# An antibody Fv against putative excinuclease ABC subunit C

The target, a putative bacterial excinuclease ABC, C subunit: MPRRCATRNDLMKPGYVYIMTNKNNTTLYVGVTSDLERRVKEHKSKKDPKSFTARYNLNKLVYHEAHQMIGDAIAREKQLKAGNRAKKMALIESINPEWQDLIIGDE

The starting Fv, with VH and VL each numbered sequentially: VH: QVQLVQSGAEVKKPGSSVKVSCKASGGTFINPLMHWVRQAPGQGLEWIGRINLNSGRTNYNQKFKGRATITADKSTSTAYMELSSLRSEDTAVYYCARISLNEGGALAYWGQGTLVTVSS VL: QIQLTQSPSSLSASVGDRVTITCSASSSIYAVYWYQQKPGKAPKAWIYYNNMLQSGVPSRFSGSGSGTDYTLTISSLQPEDFATYYCQQYTKYSSTFGGGTKVEIK

A model of the two together, with the target as the first chain:
């Protein structure tokens, strides 16, 4: 999952921080992306079978937040990754108390 | 486009009940929660509760627990909020509201509001 | 349940003034959401996750804060900014709104 240093134009576009988990809600993965819908679909399809999310079946989206600039989202992702499980659970439960898979896109 | 259309204004006597409906239609839907919020004349916003439209699970503001009942009918995409034992201070505009995909917890979609007047 | 206290409850200011509205939580929270409401209208989502402007919201608006103390700032007040502003937060079981701050333009 690339989080390389962005160019000036990349930093001016929106970014999303999100949390994926498995069926039993035991493993949490924090990610960041400029295109949430595409990225979540990639996780669910196991596009990269060697990825952490593919290896641990983390295909349920349980949290997301948007930032105006992707640079802010990248900083936020680092902050959340440094935090403990209890902090991540509180954020998830603020918008998704039942830990349901959040639906992205309209089809 | 998400649209939330509520039932019409009601005039009620103290001690009675009111049931306000909210029909959701159109647009992209990403969060199953439907919130109910009210606003008395000249007053602020007050959260009443919410329902998960998929599971039917509810959560209530403690102030309204025992008097408010929030339900949903999946087949019609309609949520209901019933408030019993009405008092004059329940006079308010009642709103349903929902979260959109890209605003985290922000209530981005609001119904037009339903005025409920409780008078003796 | 977490109480949100907004201050001031109302204010009057001139076009061009810097306006700051505060929202204080009774215990630490992770984020607040701000809404703008004009008379006779439903509230509009305005700022989400402390500092994220809703689409179409002018850049003169900003949000900040952490823990228990949050602010909404208008850097140069315009006539169209007269409205009441509300903060909101969620817990796992509930949500609360602040009492609102009415902004009047002289």
């Amino acid at each position: 999952m690339p989080r390389r240093c962005a160019t000036r134009n990349d930093l001016m576009k929106p970014g999303y921080v999100y949390i994926m988990t498995n069926k039993n809600n035991t493993t949490l993965y924090v990610g960041v992306t400029s295109d949430l819908e595409r990225r979540v679909k990639e996780h669910k399809s196991k596009k990269d079978p060697k990825s952490f999310t593919a290896r641990y079946n983390l295909n349920k989206l349980v949290y997301h937040e948007a930032h105006q600039m992707i640079g802010d989202a990248i900083a936020r992702e680092k902050q959340l990754k440094a935090g403990n499980r209890a902090k991540k659970m509180a954020l998830i439960e603020s918008i998704n108390p039942e830990w349901q898979d959040l639906i992205i896109g309209d089809e | 486009q998400v649209q939330l259309v509520q039932s019409g204004a009601e005039v009620k006597k103290p001690g009675s009940s009111v049931k306000v409906s909210c029909k959701a239609s159109g647009g992209t839907f990403i969060n199953p929660l439907m919130h109910w919020v009210r606003q008395a004349p000249g007053q602020g916003l007050e959260w009443i509760g919410r329902i998960n439209l998929n599971s039917g699970r509810t959560n209530y503001n403690q102030k309204f627990k025992g008097r408010a009942t929030i339900t949903a009918d999946k087949s019609t995409s309609t949520a209901y909020m019933e408030l019993s034992s009405l008092r004059s201070e329940d006079t308010a505009v009642y709103y349903c509201a929902r979260i959109s995909l890209n605003e985290g917890g922000a209530l981005a979609y609001w119904g037009q509001g339903t005025l409920v007047t409780v008078s003796s | 349940q977490i109480q949100l206290t907004q201050s001031p409850s109302s204010l009057s200011a001139s076009v061009g003034d810097r306006v700051t509205i505060t929202c204080s939580a009774s215990s630490s929270i992770y984020a607040v959401y701000w809404y703008q409401q004009k008379p006779g209208k439903a509230p509009k989502a305005w700022i989400y996750y402390n500092n994220m402007l809703q689409s179409g919201v002018p850049s003169r608006f900003s949000g900040s804060g952490s823990g228990t103390d949050y602010t909404l700032t208008i850097s140069s007040l315009q006539p169209e900014d007269f409205a009441t502003y509300y903060c909101q937060q969620y817990t796992k079981y509930s949500s609360t709104f602040g009492g609102g701050t009415k902004v009047e333009i002289k």

All structures and outcomes here come from computation, not from experiment.

## 1. VH F29->S

Imagine a binder that differs from the starting Fv only by VH F29->S. How would its predicted affinity compare?

It is higher, and this variant becomes the working design. In CDR-H1, the phenylalanine has no lasting contact with the target, and the serine only grazes target I103. So faint a contact does not explain the gain.

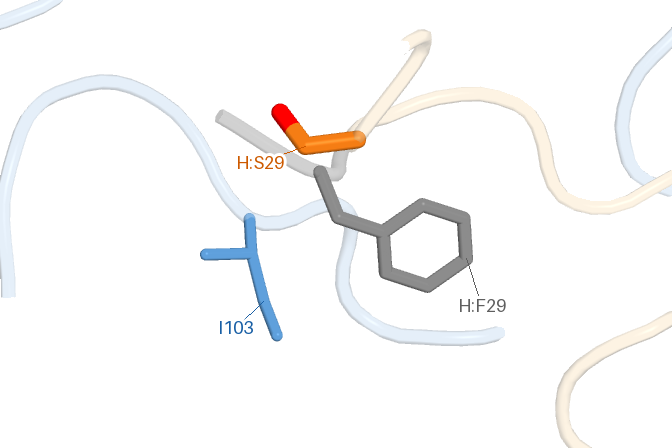
VH F29->S beside target I103, with the old side chain in gray, the new one in orange and the target in blue. Dashes in these pictures mark polar contacts in a single prediction; the description keeps to bonds found in a majority of the models.

## 2. VH N31->I + VH L101->N

Can you tell whether VH N31->I + VH L101->N loses or gains predicted affinity relative to the working design?

It gains, and both substitutions are carried forward. In CDR-H1, a hydrogen bond to the backbone of target I95 gives way to isoleucine packing against that residue, a natural hydrophobic pairing. In CDR-H3, the leucine rests on target H64, which the asparagine hardly reaches, while neighbouring VH N102 gains a backbone-to-backbone hydrogen bond with target A66. Either substitution could be responsible.

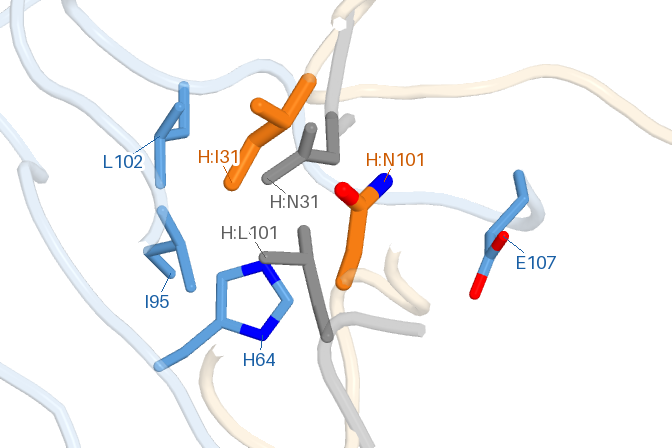
VH N31->I + VH L101->N, with target H64, I95, L102 and E107.

## 3. VH P32->S + VL Y33->R

True or false: VH P32->S + VL Y33->R weakens predicted binding?

True, by a wide margin, so the working design stands. In CDR-H1, serine loses the proline's faint contact with target Q100. In CDR-L1, the tyrosine hydrogen-bonds to target S94, whereas arginine merely brushes it. VL Y49 also loses a hydrogen bond to the backbone of target K87. The lost bonds may matter, as may the proline's rigidity.

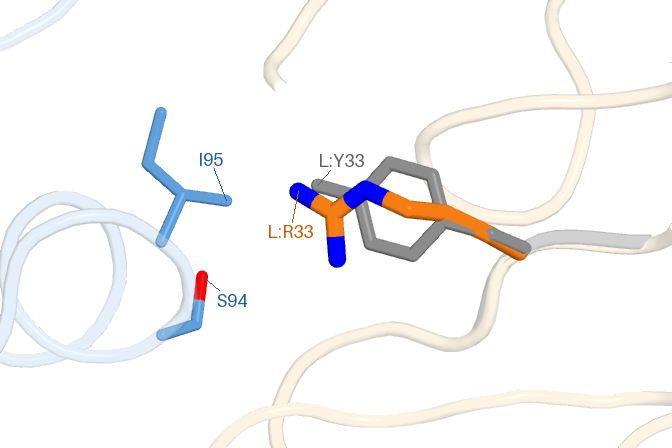
VL Y33->R near target S94 and I95, with the old binder laid onto the new pose.

## 4. VL A31->I

With VL A31->I, would the binder be expected to hold the target more firmly?

Yes, and the substitution joins the working design. This CDR-L1 alanine makes no persistent contact, but isoleucine reaches helical target residues K87, A90 and L91, probably filling space against their nonpolar portions.

Elsewhere, VH I30 settles against target H64 and VH L33 against target I95. The backbone bond with target A66 passes from VH N102 to VH N101, and VL Y49 gives up its bond to the backbone of target K87.

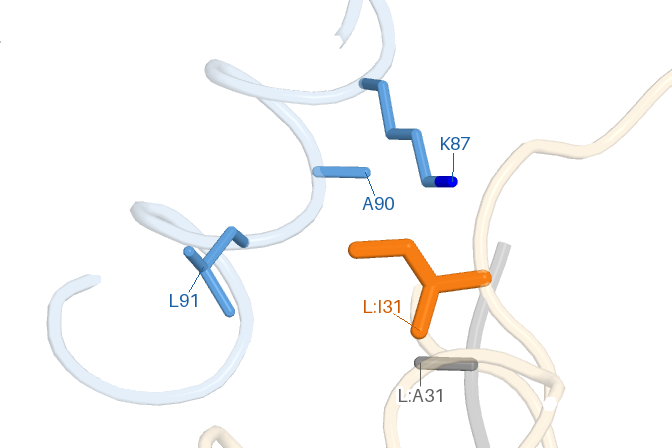
VL A31->I with target K87, A90 and L91.

## 5. VL Y49->F + VL Y90->F

Should VL Y49->F + VL Y90->F go into an affinity-maturation round?

No; the pair is predicted to undermine binding severely. In CDR-L2, VL Y49 lies against target R76, Q79, L80, K87 and L91, while phenylalanine meets E65, R76 and L91. In CDR-L3, either ring at VL 90 rests on target S94. The backbone bonds from VH N101 to target A66 and VH G105 to target S94 disappear, as does VL I31's contact with target K87. Removing the hydroxyls seems to unsettle both chains.

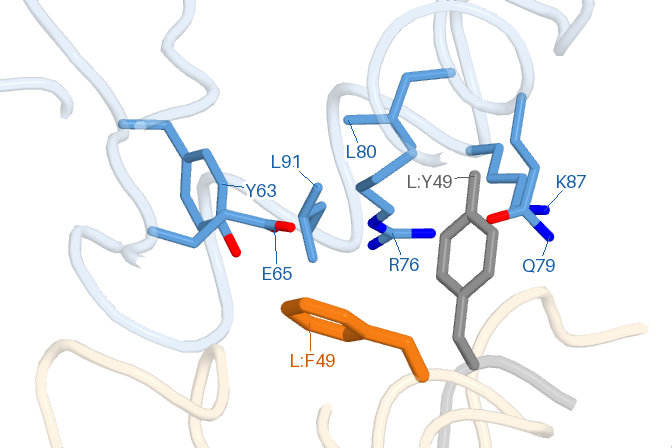
VL Y49->F among target Y63, E65, R76, Q79, L80, K87 and L91.

## 6. VL Y49->F

Picture the working design with only VL Y49->F. How would its computed affinity compare?

It is lower, so the tyrosine stays. The ring again leaves target Q79, L80 and K87 and meets E65, suggesting that a polar tip suits this partly charged site. The loss is smaller than in trial 5, so VL Y90->F appears to add harm there.

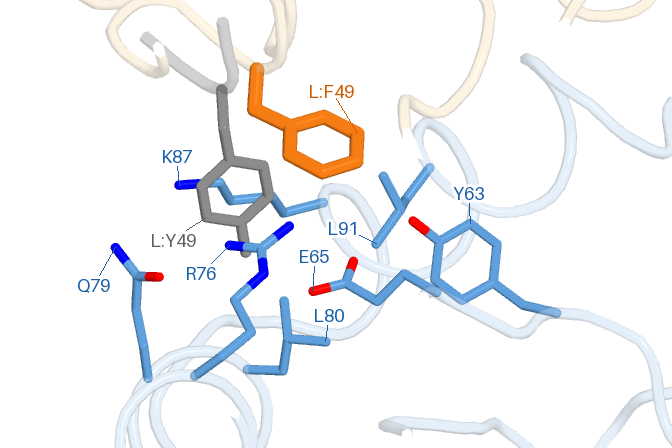
VL Y49->F with surrounding target residues, including E65, Q79, L80 and K87.

## 7. VL Y30->E + VL N51->K

Does VL Y30->E + VL N51->K lose or gain modelled affinity?

Neither, and the working design is unchanged. In CDR-L1, glutamate keeps the tyrosine's contacts with target A86 and K87 and adds A90, so an aromatic ring seems dispensable here. In CDR-L2, asparagine and lysine alike only skim target Q79.

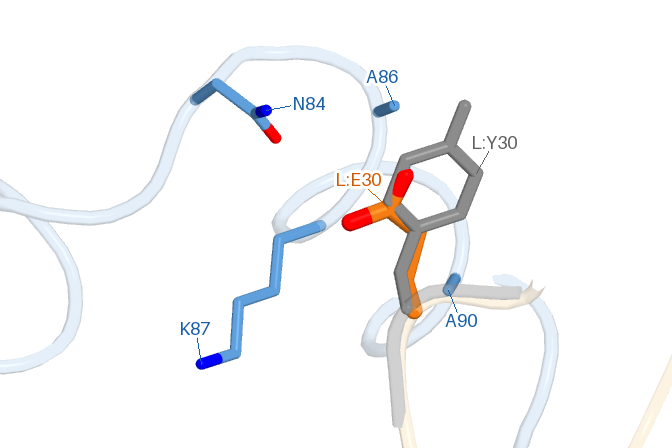
VL Y30->E with target N84, A86, K87 and A90.

## 8. VH N102->E

True or false: VH N102->E makes this a weaker binder in the predictions?

False; predicted binding barely shifts, and the asparagine is retained. This CDR-H3 residue goes from glancing contact with target E65 and A66 to lying against A66. The new charge forms no salt bridge, which may be why closer contact brings no benefit.

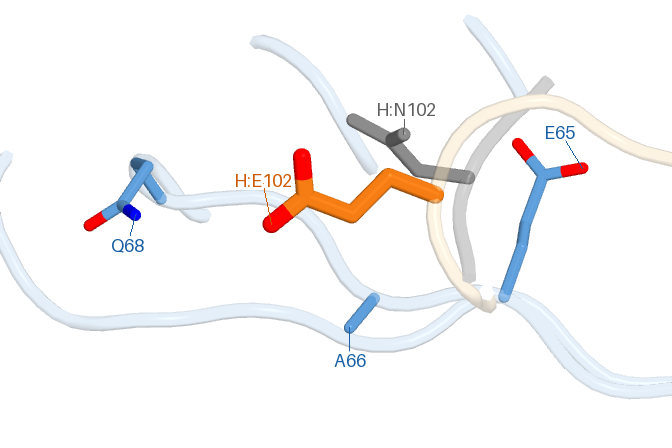
VH N102->E with target E65, A66 and Q68.

## 9. VL Y48->N + VL N50->R

Would VL Y48->N + VL N50->R give the binder a firmer predicted hold?

No, a far looser one, and neither is kept. Framework residue VL Y48 loses its slight contact with target R76. In CDR-L2, an asparagine that grazes target K87 becomes an arginine close to that lysine, where the positive charges probably repel. VL Y33 gains packing against target S94, but the backbone bonds to target A66 and S94 go, along with VL I31's contact with target K87. Neither substitution can be blamed alone.

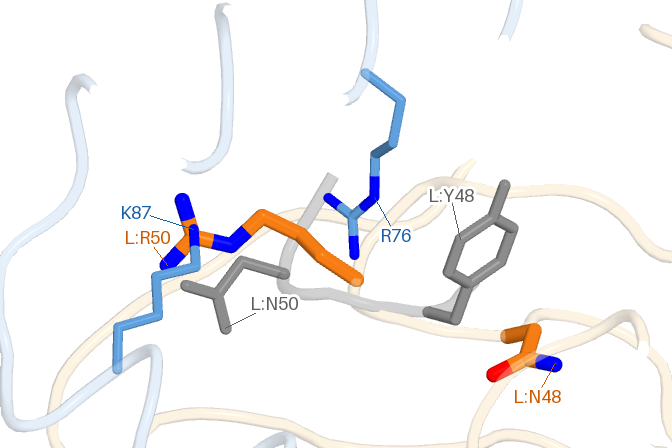
VL Y48->N + VL N50->R with target R76 and K87.

## 10. VL Y30->E + VL K92->F

Does VL Y30->E + VL K92->F belong in an affinity-maturation round?

No; it is expected to weaken binding. The glutamate sits as in trial 7, and in CDR-L3 phenylalanine replaces lysine against target E93. Since the glutamate is tolerated in that earlier pairing, suspicion falls on removing a positive charge beside an acidic residue, though this trial does not isolate it.

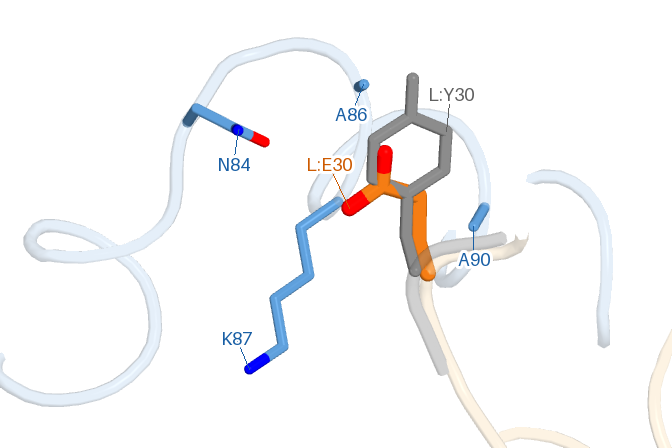
VL Y30->E beside target N84, A86, K87 and A90.

## 11. VH R50->V + VL Y48->Q

Suppose the only differences are VH R50->V + VL Y48->Q. Where would predicted affinity stand?

Far below that of the working design, which is kept. In CDR-H2, the long arginine lies against target P97, and the short valine loses that contact. Glutamine at VL 48, like tyrosine, scarcely meets target R76. VL M52 now reaches target R76 and VL Y93 engages target P97 and E98, but VH G105 loses its bond to target S94. Lost reach at VH 50 is a plausible cause, although the framework change may contribute.

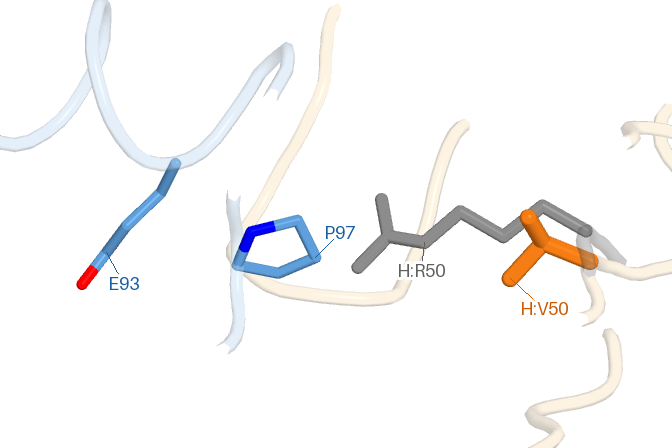
VH R50->V with target E93 and P97.

## 12. VH R50->W

Would you say VH R50->W loses or gains computed affinity?

There is neither gain nor loss, so the arginine remains. Tryptophan covers target P97 and extends to E98, and VL Y93 comes to rest on both. VL K92 trades packing against target E93 for a backbone hydrogen bond to it. Alongside the valine result, this suggests that size matters more than charge at VH 50.

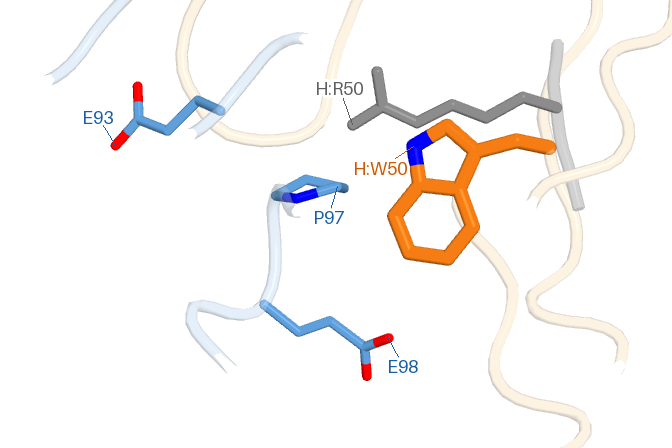
VH R50->W with target E93, P97 and E98.

## 13. VL Y49->D

True or false: VL Y49->D weakens modelled binding?

False; it hardly moves, and the working design keeps its tyrosine. Aspartate retains packing against target R76 and L91 and forms salt bridges with R76 and K87. These probably make up for the lost ring, in a polar pairing that phenylalanine cannot offer.

Elsewhere, VH N52 hydrogen-bonds to target Q100 and VL Y48 to target E65, and VL Y33 leans on target S94. The backbone bonds to target A66 and S94 are lost.

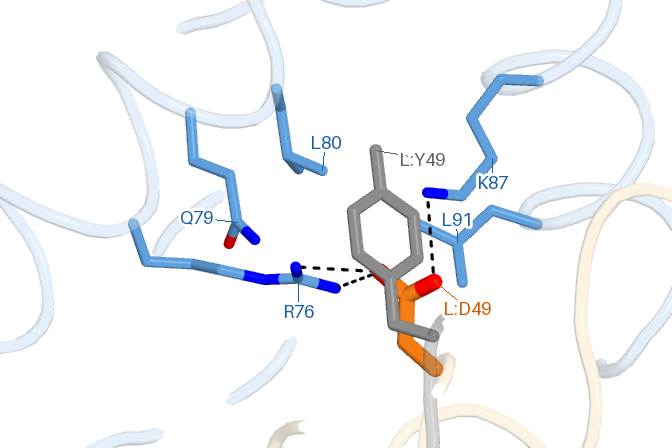
VL Y49->D with target R76, Q79, L80, K87 and L91.

## 14. VH R57->F + VH G104->F

Given VH R57->F + VH G104->F, would the binder be predicted to grip more firmly?

No, about as firmly as before, and neither is adopted. In CDR-H2, phenylalanine stays against target E98 but forfeits the arginine's salt bridge. In CDR-H3, the glycine lightly touches target Y63, L91, S94 and I95, while its replacement lies on E65 and H67. VL K92 gains a hydrogen bond to the backbone of target P97, and VH G105 loses its bond to target S94. Gains and losses may cancel.

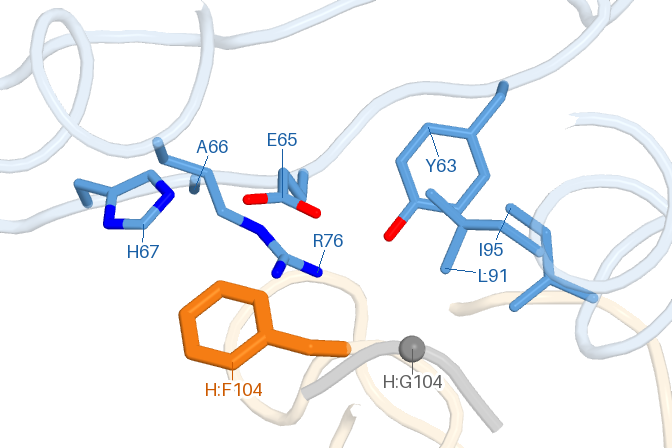
VH G104->F with target Y63, E65, A66, H67, R76, L91 and I95.

## 15. VL Y49->F + VL K92->L

Should VL Y49->F + VL K92->L be taken into affinity maturation?

No; predicted binding falls sharply. Phenylalanine shifts its contacts as before, and leucine still touches target E93 but offers no complementary charge. VH N101 loses its bond to target A66, and VL I31 its contact with target K87. The drop exceeds that of VL Y49->F alone, which again suggests that a hydrophobic residue suits VL 92 poorly.

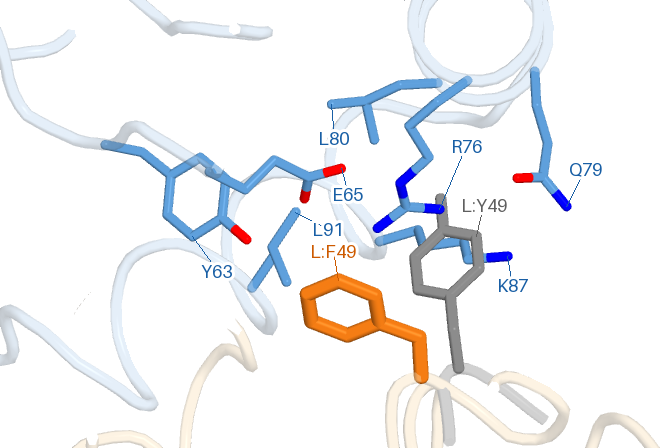
VL Y49->F amid target Y63, E65, R76, Q79, L80, K87 and L91.

## The resulting design and what the target wants

The best design overall carries VH F29->S + VH N31->I + VH L101->N + VL A31->I. It ranks far above the start, and its interface is predicted with moderate confidence.

Its sequence: VH: QVQLVQSGAEVKKPGSSVKVSCKASGGTSIIPLMHWVRQAPGQGLEWIGRINLNSGRTNYNQKFKGRATITADKSTSTAYMELSSLRSEDTAVYYCARISNNEGGALAYWGQGTLVTVSS VL: QIQLTQSPSSLSASVGDRVTITCSASSSIYIVYWYQQKPGKAPKAWIYYNNMLQSGVPSRFSGSGSGTDYTLTISSLQPEDFATYYCQQYTKYSSTFGGGTKVEIK

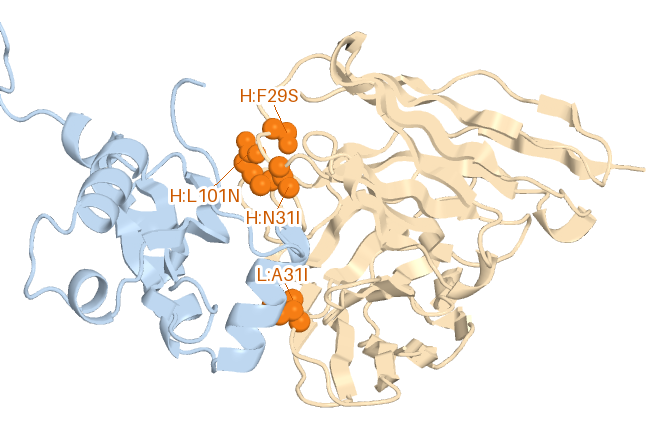
The whole final complex, with the target in pale blue, the binder in pale orange and the side chains that differ from the start as orange spheres.

The predictions favor hydrophobic side chains against the target's helical surface. The clearest case is VL I31 on target K87, A90 and L91, while VH I31, L33 and I99 gather around target I95. They also favor serine over phenylalanine at VH 29, for reasons the contacts leave open.

Around that core, they favor tyrosine or aspartate at VL 49, facing target R76 and K87, and a large residue at VH 50, arginine or tryptophan, over target P97. Paired substitutions more tentatively support VL K92 beside target E93, and VL Y33 and Y90 near target S94. VH N52 and R57 supply polar partners for target E98. The backbones of VH N101 and G105 bond to target A66 and S94, though other contacts seem able to stand in for them.

The predictions argue against phenylalanine at VL 49 and, on the evidence of pairs only, against a positive charge at VL 50, a small side chain at VH 50 and hydrophobic replacements at VL 92.